Stepwise redesign of a minibinder against a DUF3710 domain-containing protein

The target is a DUF3710 domain-containing protein from Streptomycetaceae, and the chain used here may be only one domain of it. The family label marks a domain of unknown function.

Target sequence: MEVRLEVADNQAVAATFVQDGSQIQLQAFASTVANLWDDVRREIKEGLLRWASREAVEEIGSLGPELIVPRAGDGEALSFVGSDGPGWFLRGVFSGLAVTPGPARDKFENVFRSTIVVRGDRVLPERAPLVLRLPLDAQIRRR

The binder sits against two neighboring stretches of the target. One runs from Ser114 to Val118, at the end of a helix and along a strand; the other is the loop from Leu130 to Leu136. Between and behind them lie greasy side chains, among them Val3, Phe17, Leu26 and Ala28, while Arg113, Arg119, Arg122 and Arg133 put positive charge around the rim. The binder is a 65-residue minibinder whose fifth strand pairs, backbone to backbone, with the first stretch and whose fourth strand pairs with the second.

Starting binder sequence: MKSYEILDKEIIKDGDRIKVKVRVKIDDKIYYASSDDTLKPGETVIVFIFDENGNLVAVIFIAIK

Folding the sequences together gives this model.
Amino acid sequence: MEVRLEVADNQAVAATFVQDGSQIQLQAFASTVANLWDDVRREIKEGLLRWASREAVEEIGSLGPELIVPRAGDGEALSFVGSDGPGWFLRGVFSGLAVTPGPARDKFENVFRSTIVVRGDRVLPERAPLVLRLPLDAQIRRR
Amino acid sequence: MKSYEILDKEIIKDGDRIKVKVRVKIDDKIYYASSDDTLKPGETVIVFIFDENGNLVAVIFIAIK
């Protein structure tokens, strides 16, 4: 399994875990509310319909509320999940074979489920993305 | 989400190099995770914990401050 950082505006704000053409993208945010995923899920669904003309389906999966976006035109299928924690919010986006049930999905669900966010003392704006960094040899480690 | 408990977090400074060490309990087992990289304030490092069989146990996002 390979890990890549996604950079926006010179800051790494997401980590993408890739295997066999499937992936999960993780993004962590500062949050002081216990139910940010409910609001974020609604906003994603509304934005997809309004700006991309794509409908999404809400379901309850093994990770809780899930937003499933079927393939449409050139747009690949996606699945969104989220988890609220103390001082943080974690969002996952599945793509490829990991969107639907199966061995690929199980692997990437384990990545999401196994994620622990340890916040520091710095006060960040609500919903600010956590700026991420990999260890120097993360791409080389194969265990 | 997996059940866990952060037992200890230690920040070690060597000039502008910063290491973070975390002791975490997951499913009644204790794991140690540390960054070997140079970190800066405001960064969150991603640390991976594997068991003795090479299975992923945790992905830890650790903020320095």

Structures and effects alike were computed, the effects from scores of the modeled interface, and nothing was measured by experiment. Each step below was compared with the parent, meaning the best design up to that point.

The first step was Asp37Tyr, in the binder's third strand. It was predicted to render the binder far more potent than the parent at binding the target, and it became the new parent. Asp37 had touched the target's Pro135 and Leu136, and its side chain hydrogen-bonded to the backbone of Leu136. Tyr37 lay against Arg133, Leu134 and Pro135 instead, and the neighboring Asp36 now paired with Leu136 through its backbone. The likely reason is that a broad aromatic ring suits this mix of proline, leucine and arginine better than a small acid does.

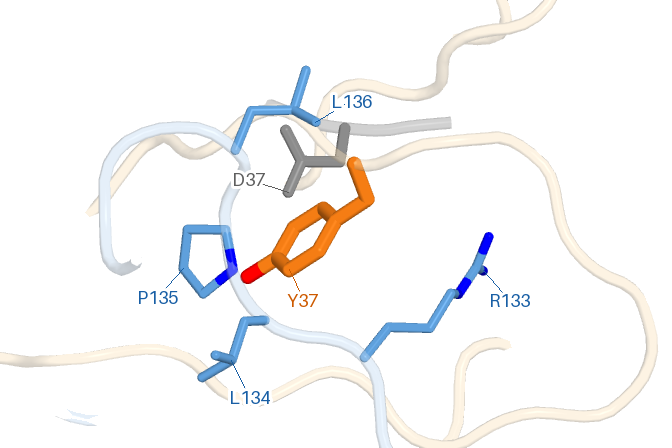
Close-up of Asp37Tyr, with the old side chain in gray, the new one in orange and the target's Arg133, Leu134, Pro135 and Leu136 in blue. Each close-up shows one of several predicted models, with close polar atoms joined by dashes; the description keeps to bonds found in a majority of the models.

Next came Glu43Lys, at the start of the fourth strand. In silico, this replacement should leave affinity for the target about the same, so the parent was kept. Glu43 had formed a salt bridge with the target's Arg133 and rested on Val131. Lys43 gave up the salt bridge, as its like charge would require, but gained a backbone pairing with Val131. The salt bridge was probably worth little to the prediction.

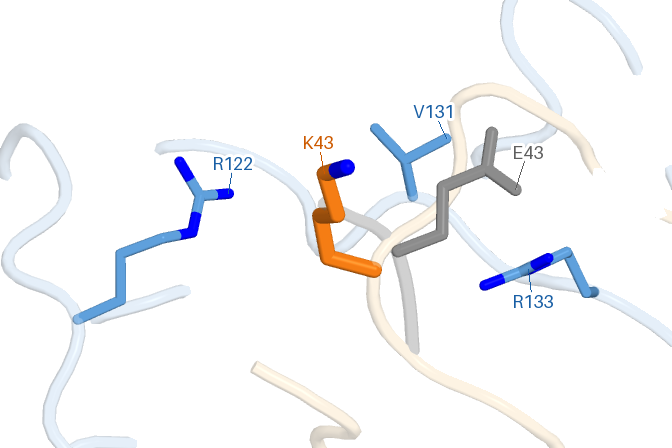
Close-up of Glu43Lys, with the target's Arg122, Val131 and Arg133.

Consider now three replacements made together: Ile6Lys, Thr44Trp and Ile62Trp. The set was predicted to hurt binding plainly, and the parent stayed. Ile6 in the first strand had covered the target's Val118, and Lys6 held no lasting contact. Trp44, in the fourth strand, exchanged Thr44's contact with Leu132 for Arg119, Leu124 and Leu130, keeping its backbone pairing. Trp62, in the fifth strand, still lay on Val118. Elsewhere, binder residues Val45, Ile46 and Val59 each lost a contact. Loss of a greasy contact at position 6 may have contributed, but the three effects cannot be separated.

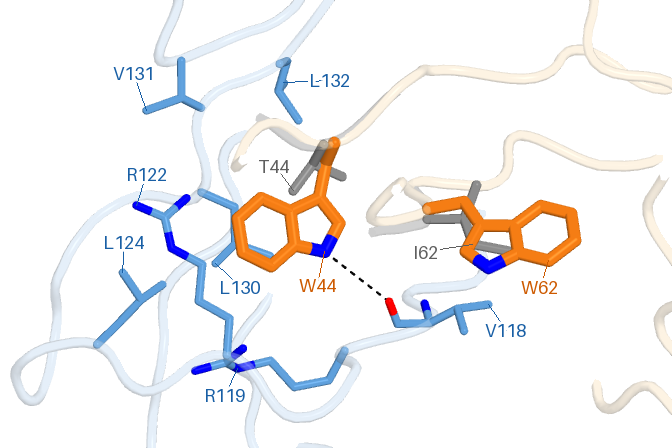
Close-up of Thr44Trp and Ile62Trp, with the target's Val118, Arg119, Arg122, Leu124, Leu130, Val131 and Leu132.

Lys65Pro altered the binder's last residue, in a loop at its end. The change was predicted to help binding plainly, and it was carried forward. Lys65 had only grazed the target's Gly120 and Asp121, and Pro65 made an equally light contact with Arg122. Nearby, Ala63 gained contact with Arg119, while Thr38 and Lys40 lost backbone hydrogen bonds to Arg133. This mixed set of changes does not really explain the gain.

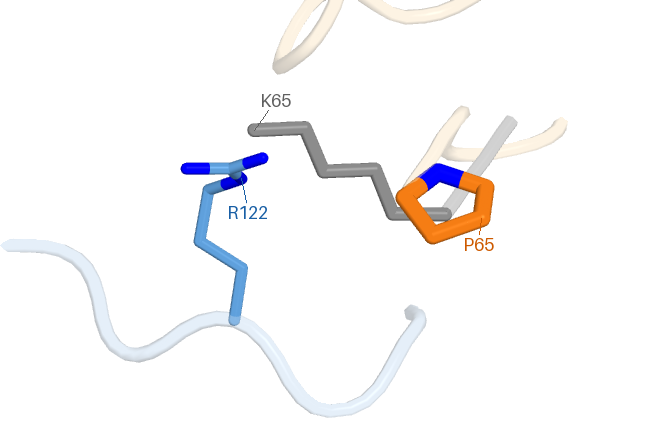
Close-up of Lys65Pro, with the target's Arg122.

The following step returned to position 37 with Tyr37Lys. The variant was annotated, by prediction, as strongly affinity-lowering, so Tyr37 was retained. The ring's contacts with the target's Arg133, Leu134 and Pro135 disappeared, and Lys37 touched only Leu136. The binder's Arg17, Ser35 and Asp36 also lost their contacts with this end of the loop. A flexible, charged chain probably cannot replace the aromatic surface here.

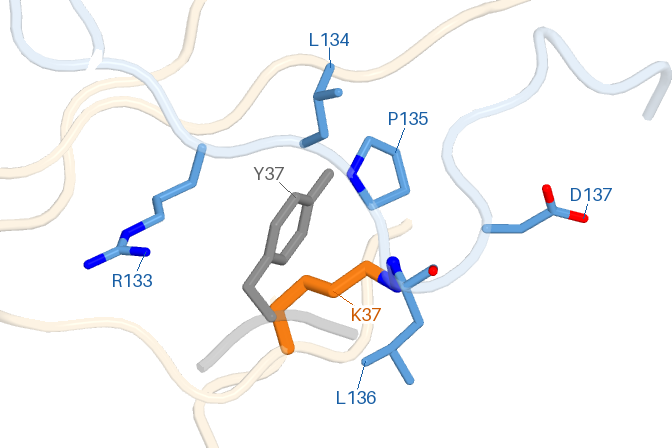
Close-up of Tyr37Lys, with the target's Arg133, Leu134, Pro135, Leu136 and Asp137.

Ile62His, in the fifth strand, came next. By prediction it may render the binder about as potent as the parent at binding the target, and it was not adopted. Ile62 and His62 both lay against the target's Val118. Around them, Ile6 lost its contact with Val118, while Lys2 gained a hydrogen bond to Asn110 and Ala58 a contact with Ser114. The unchanged outcome fits a position where the main contact survived the replacement.

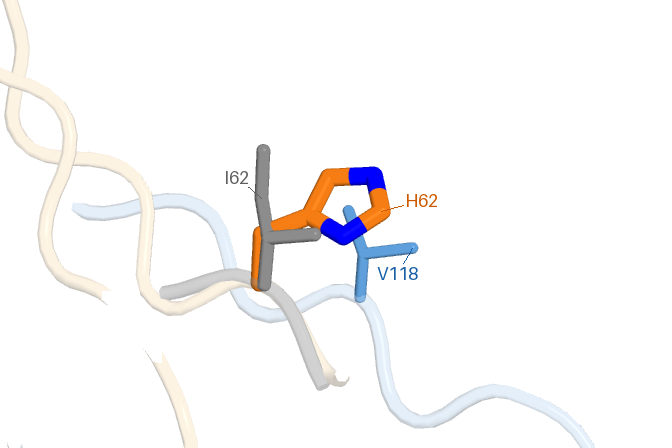
Close-up of Ile62His, with the target's Val118.

The same histidine then appeared in a set of three: Leu39Ala, Ile46Leu and Ile62His. In silico, this combination should raise affinity for the target, a plain gain, and all three replacements entered the new parent. Leu39, in a loop, had held no lasting contact, whereas Ala39 rested on the target's Arg133. In the fourth strand, Ile46 had covered Leu132; Leu46 covered Leu134 instead and kept its backbone pairing with Arg133. His62 stayed on Val118. Since Ile62His alone had looked neutral, the gain probably owes more to the other two, or to the combination, but neither was tried by itself.

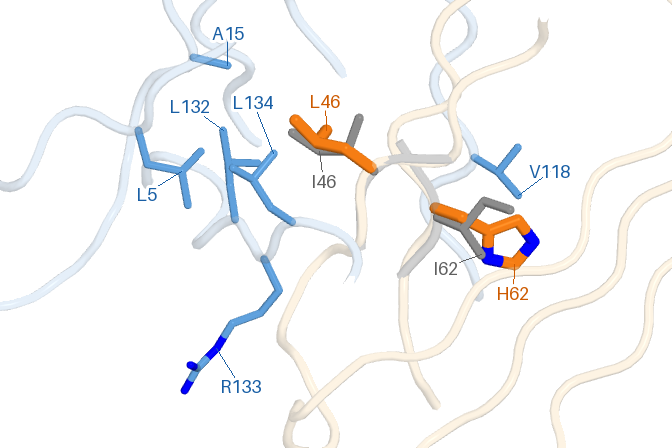
Close-up of Ile46Leu and Ile62His, with the target's Leu5, Ala15, Val118, Leu132, Arg133 and Leu134.

Glu43Met went back to the start of the fourth strand. It was predicted not to change binding to any real degree, and Glu43 stayed. The salt bridge with the target's Arg133 was lost along with the contact to Val131, and Met43 simply lay against Arg133. Acid, base and neutral thioether thus all came out alike here, which suggests that charge at this position matters little to the prediction.

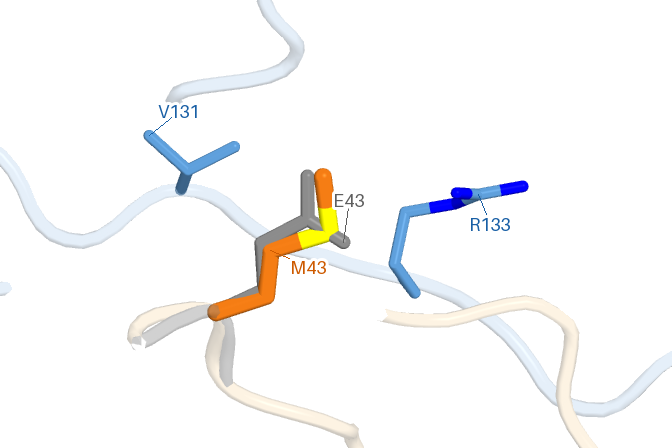
Close-up of Glu43Met, with the target's Val131 and Arg133.

With Tyr37Pro, position 37 was altered again. The change was predicted to hurt binding badly, and the parent was kept. As with lysine, contact with the target's Arg133, Leu134 and Pro135 gave way to contact with Leu136 alone. Asp36 gained a salt bridge with Arg133, but Met1, at the far end of the binder, lost Ser83, Phe112 and Arg113. Proline is nonpolar yet has no aromatic ring, so loss of the ring remains the likeliest reason.

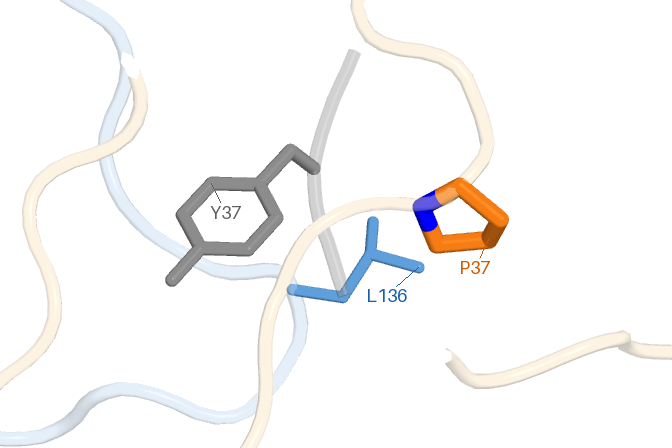
Close-up of Tyr37Pro, the old binder laid onto the new pose, with the target's Leu136.

The next step combined Lys2Asp, Val45Arg and Phe48Met. This variant was annotated, by prediction, as strongly affinity-lowering, and none of the three was kept. In the parent, Lys2 paired with the target's Arg113 through its backbone and hydrogen-bonded to Ser114, Val45 just grazed Arg133, and Phe48 filled a pocket of Val3, Phe17, Leu134 and Pro135. The model could not place the altered binder reliably, so its new contacts cannot be read. Placing an arginine near Arg133 may have contributed through like charge, but the set does not show which replacement did the damage.

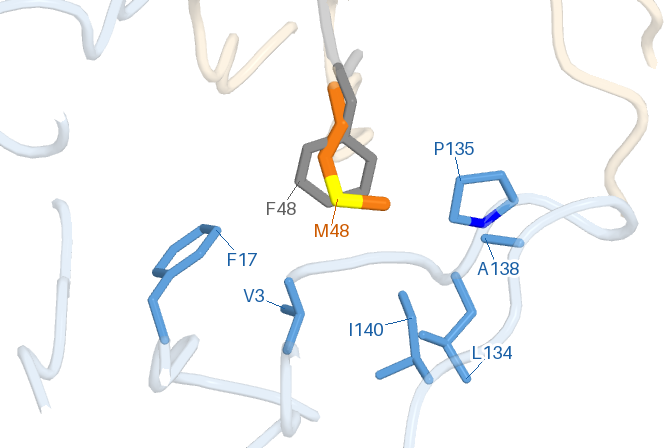
Close-up of Phe48Met, with the target's Val3, Phe17, Leu134, Pro135, Ala138 and Ile140.

Ala58Val added a little bulk to the fifth strand. It was predicted to render the binder less potent than the parent at binding the target, a plain loss, and Ala58 remained. The small alanine had rested on the target's Ser114; Val58 met Ile116 instead, and Met1 lost its contacts with Ser83 and Thr115. The larger side chain perhaps disturbed a close fit.

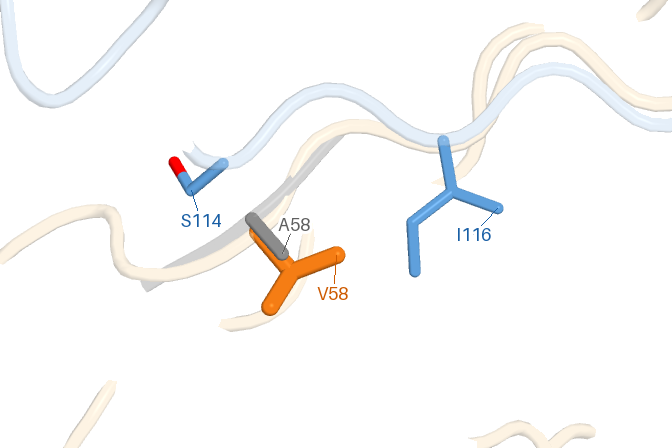
Close-up of Ala58Val, with the target's Ser114 and Ile116.

Phe61Val trimmed a large side chain in the same strand. In silico, it should lower affinity for the target plainly, and the parent was unchanged. Phe61 had reached across the target's Leu26, Ala28, Thr115, Val117 and Leu132, while Val61 kept only Val117. The backbone pairing with Ile116 and Val118 survived, so the loss is best put down to the smaller greasy surface.

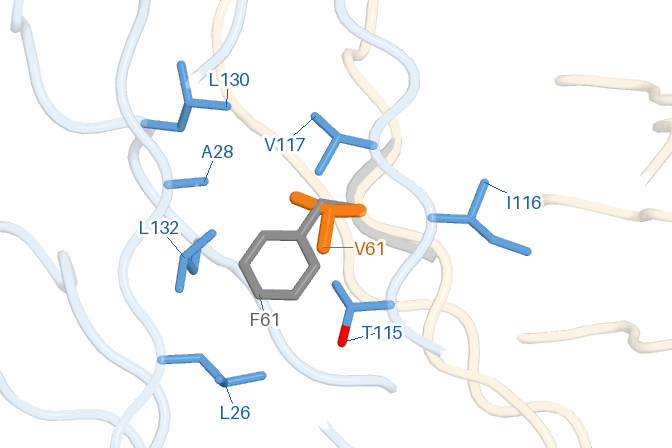
Close-up of Phe61Val, with the target's Leu26, Ala28, Thr115, Ile116, Val117, Leu130 and Leu132.

As for Leu56Ile, in the loop before the fifth strand, it was predicted to leave binding about the same, and Leu56 was kept. Both side chains lay on the target's Phe17. Residue 56 gained a backbone hydrogen bond to Asn110, and Ala58 lost its contact with Ser114. Two greasy side chains of equal size would be expected to serve similarly against a phenylalanine.

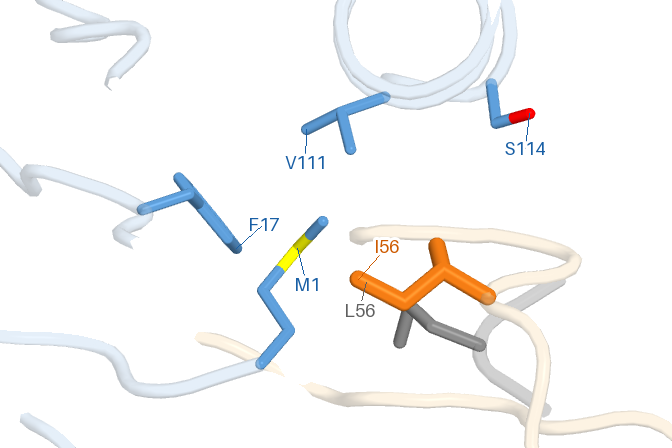
Close-up of Leu56Ile, with the target's Met1, Phe17, Val111 and Ser114.

Val45Gln put a polar side chain in the fourth strand. The change was predicted to hurt binding badly, and it was dropped. Yet Val45 and Gln45 both made only slight contact with the target's Arg133. Leu46 gained Leu132 and His62 lost Val118, shifts too modest to explain so large a drop. The contacts leave this result unexplained.

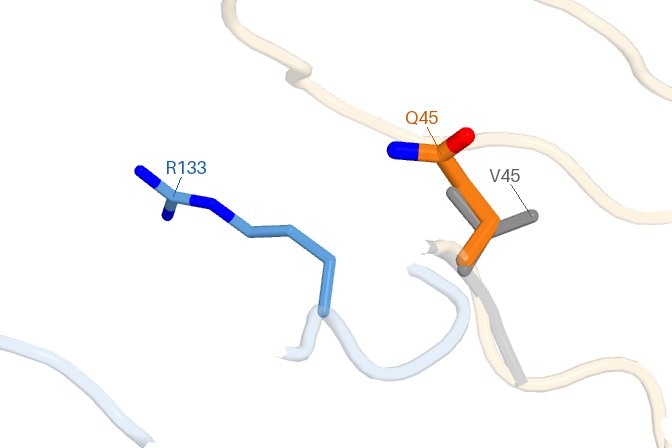
Close-up of Val45Gln, with the target's Arg133.

Leu46Trp, one residue along, enlarged a side chain that faced the target's Leu134. The variant was annotated, by prediction, as strongly affinity-lowering, and Leu46 stayed. Trp46 actually touched more of the target, adding Ala15, Phe17 and Leu132 while keeping Leu134 and the backbone pairing with Arg133. The indole was probably too bulky for the space, so that the added contacts came at a cost.

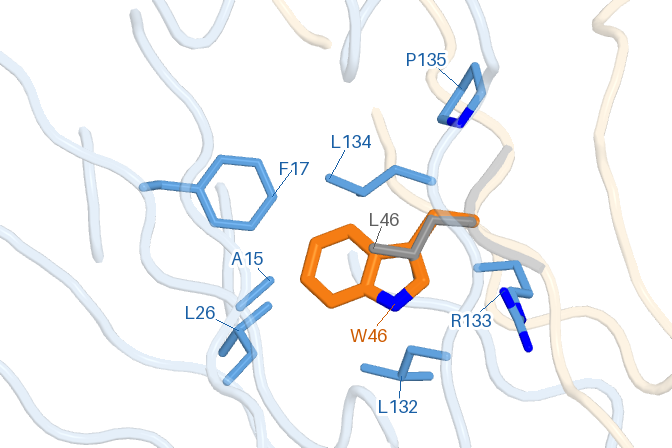
Close-up of Leu46Trp, with the target's Ala15, Phe17, Leu26, Leu132, Arg133, Leu134 and Pro135.

Another set joined Tyr37Met, Thr44Gln and Ala58Gln. By prediction it may render the binder far less potent than the parent at binding the target, and all three were discarded. The parent had Tyr37 on Arg133, Leu134 and Pro135, Thr44 on Leu132 with backbone pairing to Val131 and Arg133, and Ala58 on Ser114. No trustworthy placement emerged for the new binder. Losing the aromatic ring at 37 would be expected to hurt, as it had before, but the shares of the other two are unknown.

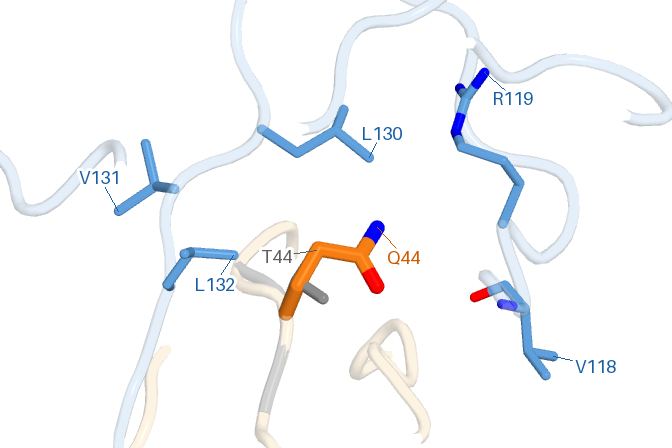
Close-up of Thr44Gln, with the target's Val118, Arg119, Leu130, Val131 and Leu132.

The last step was Leu56Asp. In silico, it should lower affinity for the target greatly, and the parent stood. Leu56 had lain on the target's Phe17, and with Asp56 the model again gave no dependable pose. A charged acid is a poor partner for a phenylalanine ring, which probably explains why isoleucine was tolerated here and aspartate was not.

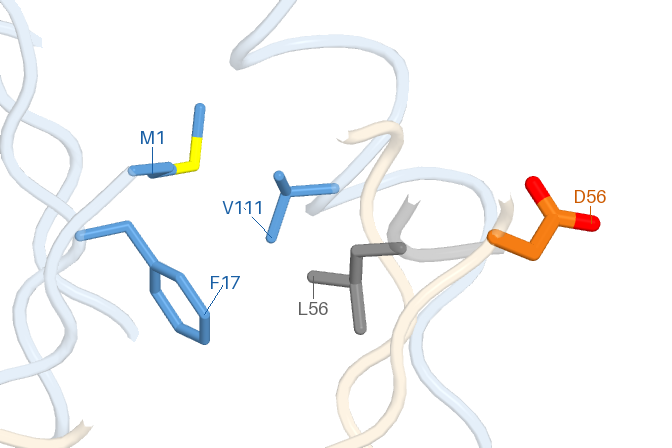
Close-up of Leu56Asp, with the target's Met1, Phe17 and Val111.

The best design overall was therefore the parent that came out of the Leu39Ala, Ile46Leu and Ile62His step. It carries those three replacements together with Asp37Tyr and Lys65Pro, and its predicted binding was far better than that of the starting binder.

Final binder sequence: MKSYEILDKEIIKDGDRIKVKVRVKIDDKIYYASSDYTAKPGETVLVFIFDENGNLVAVIFHAIP

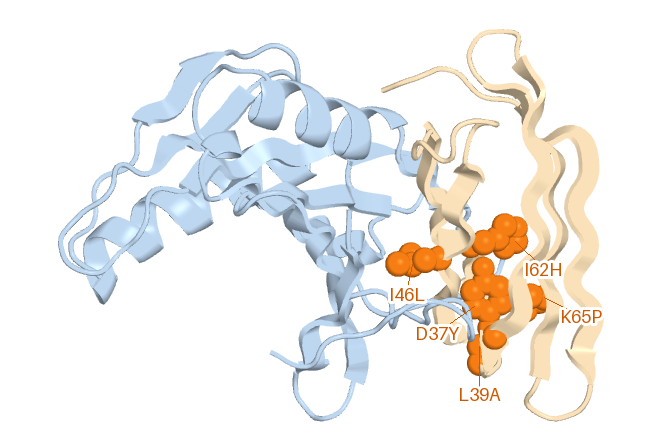
The whole final complex, with the target in pale blue, the binder in pale orange and the side chains that differ from the start as orange spheres.

Taken together, the predictions favor a binder that pairs its fourth and fifth strands with the target's Arg133 and Ser114–Val118 segments and fills the greasy ground between them. Position 37 carried the most weight: it wants tyrosine against Arg133, Leu134 and Pro135, and aspartate, lysine and proline all fared far worse there. Position 61 wants the full size of phenylalanine. Position 56 wants a greasy side chain, leucine or isoleucine, and not an acid. Position 46 appears to suit leucine, though its gain over isoleucine came in company, and tryptophan was too much. Position 58 is best left as small as alanine. Valine should stay at 45, although the reason is unclear. Position 43 tolerated glutamate, lysine and methionine alike, and 62 accepted isoleucine or histidine, so neither is a likely source of easy gains. Proline at the end of the chain was favored without a clear cause. Changes at 2, 6, 44 and 48 were tried only within losing sets, so keeping the original residues there is the cautious choice rather than a proven need. Above all, the predictions warn against putting polar or charged groups where the target is greasy, and against counting added contacts as a gain when the side chain making them may not fit.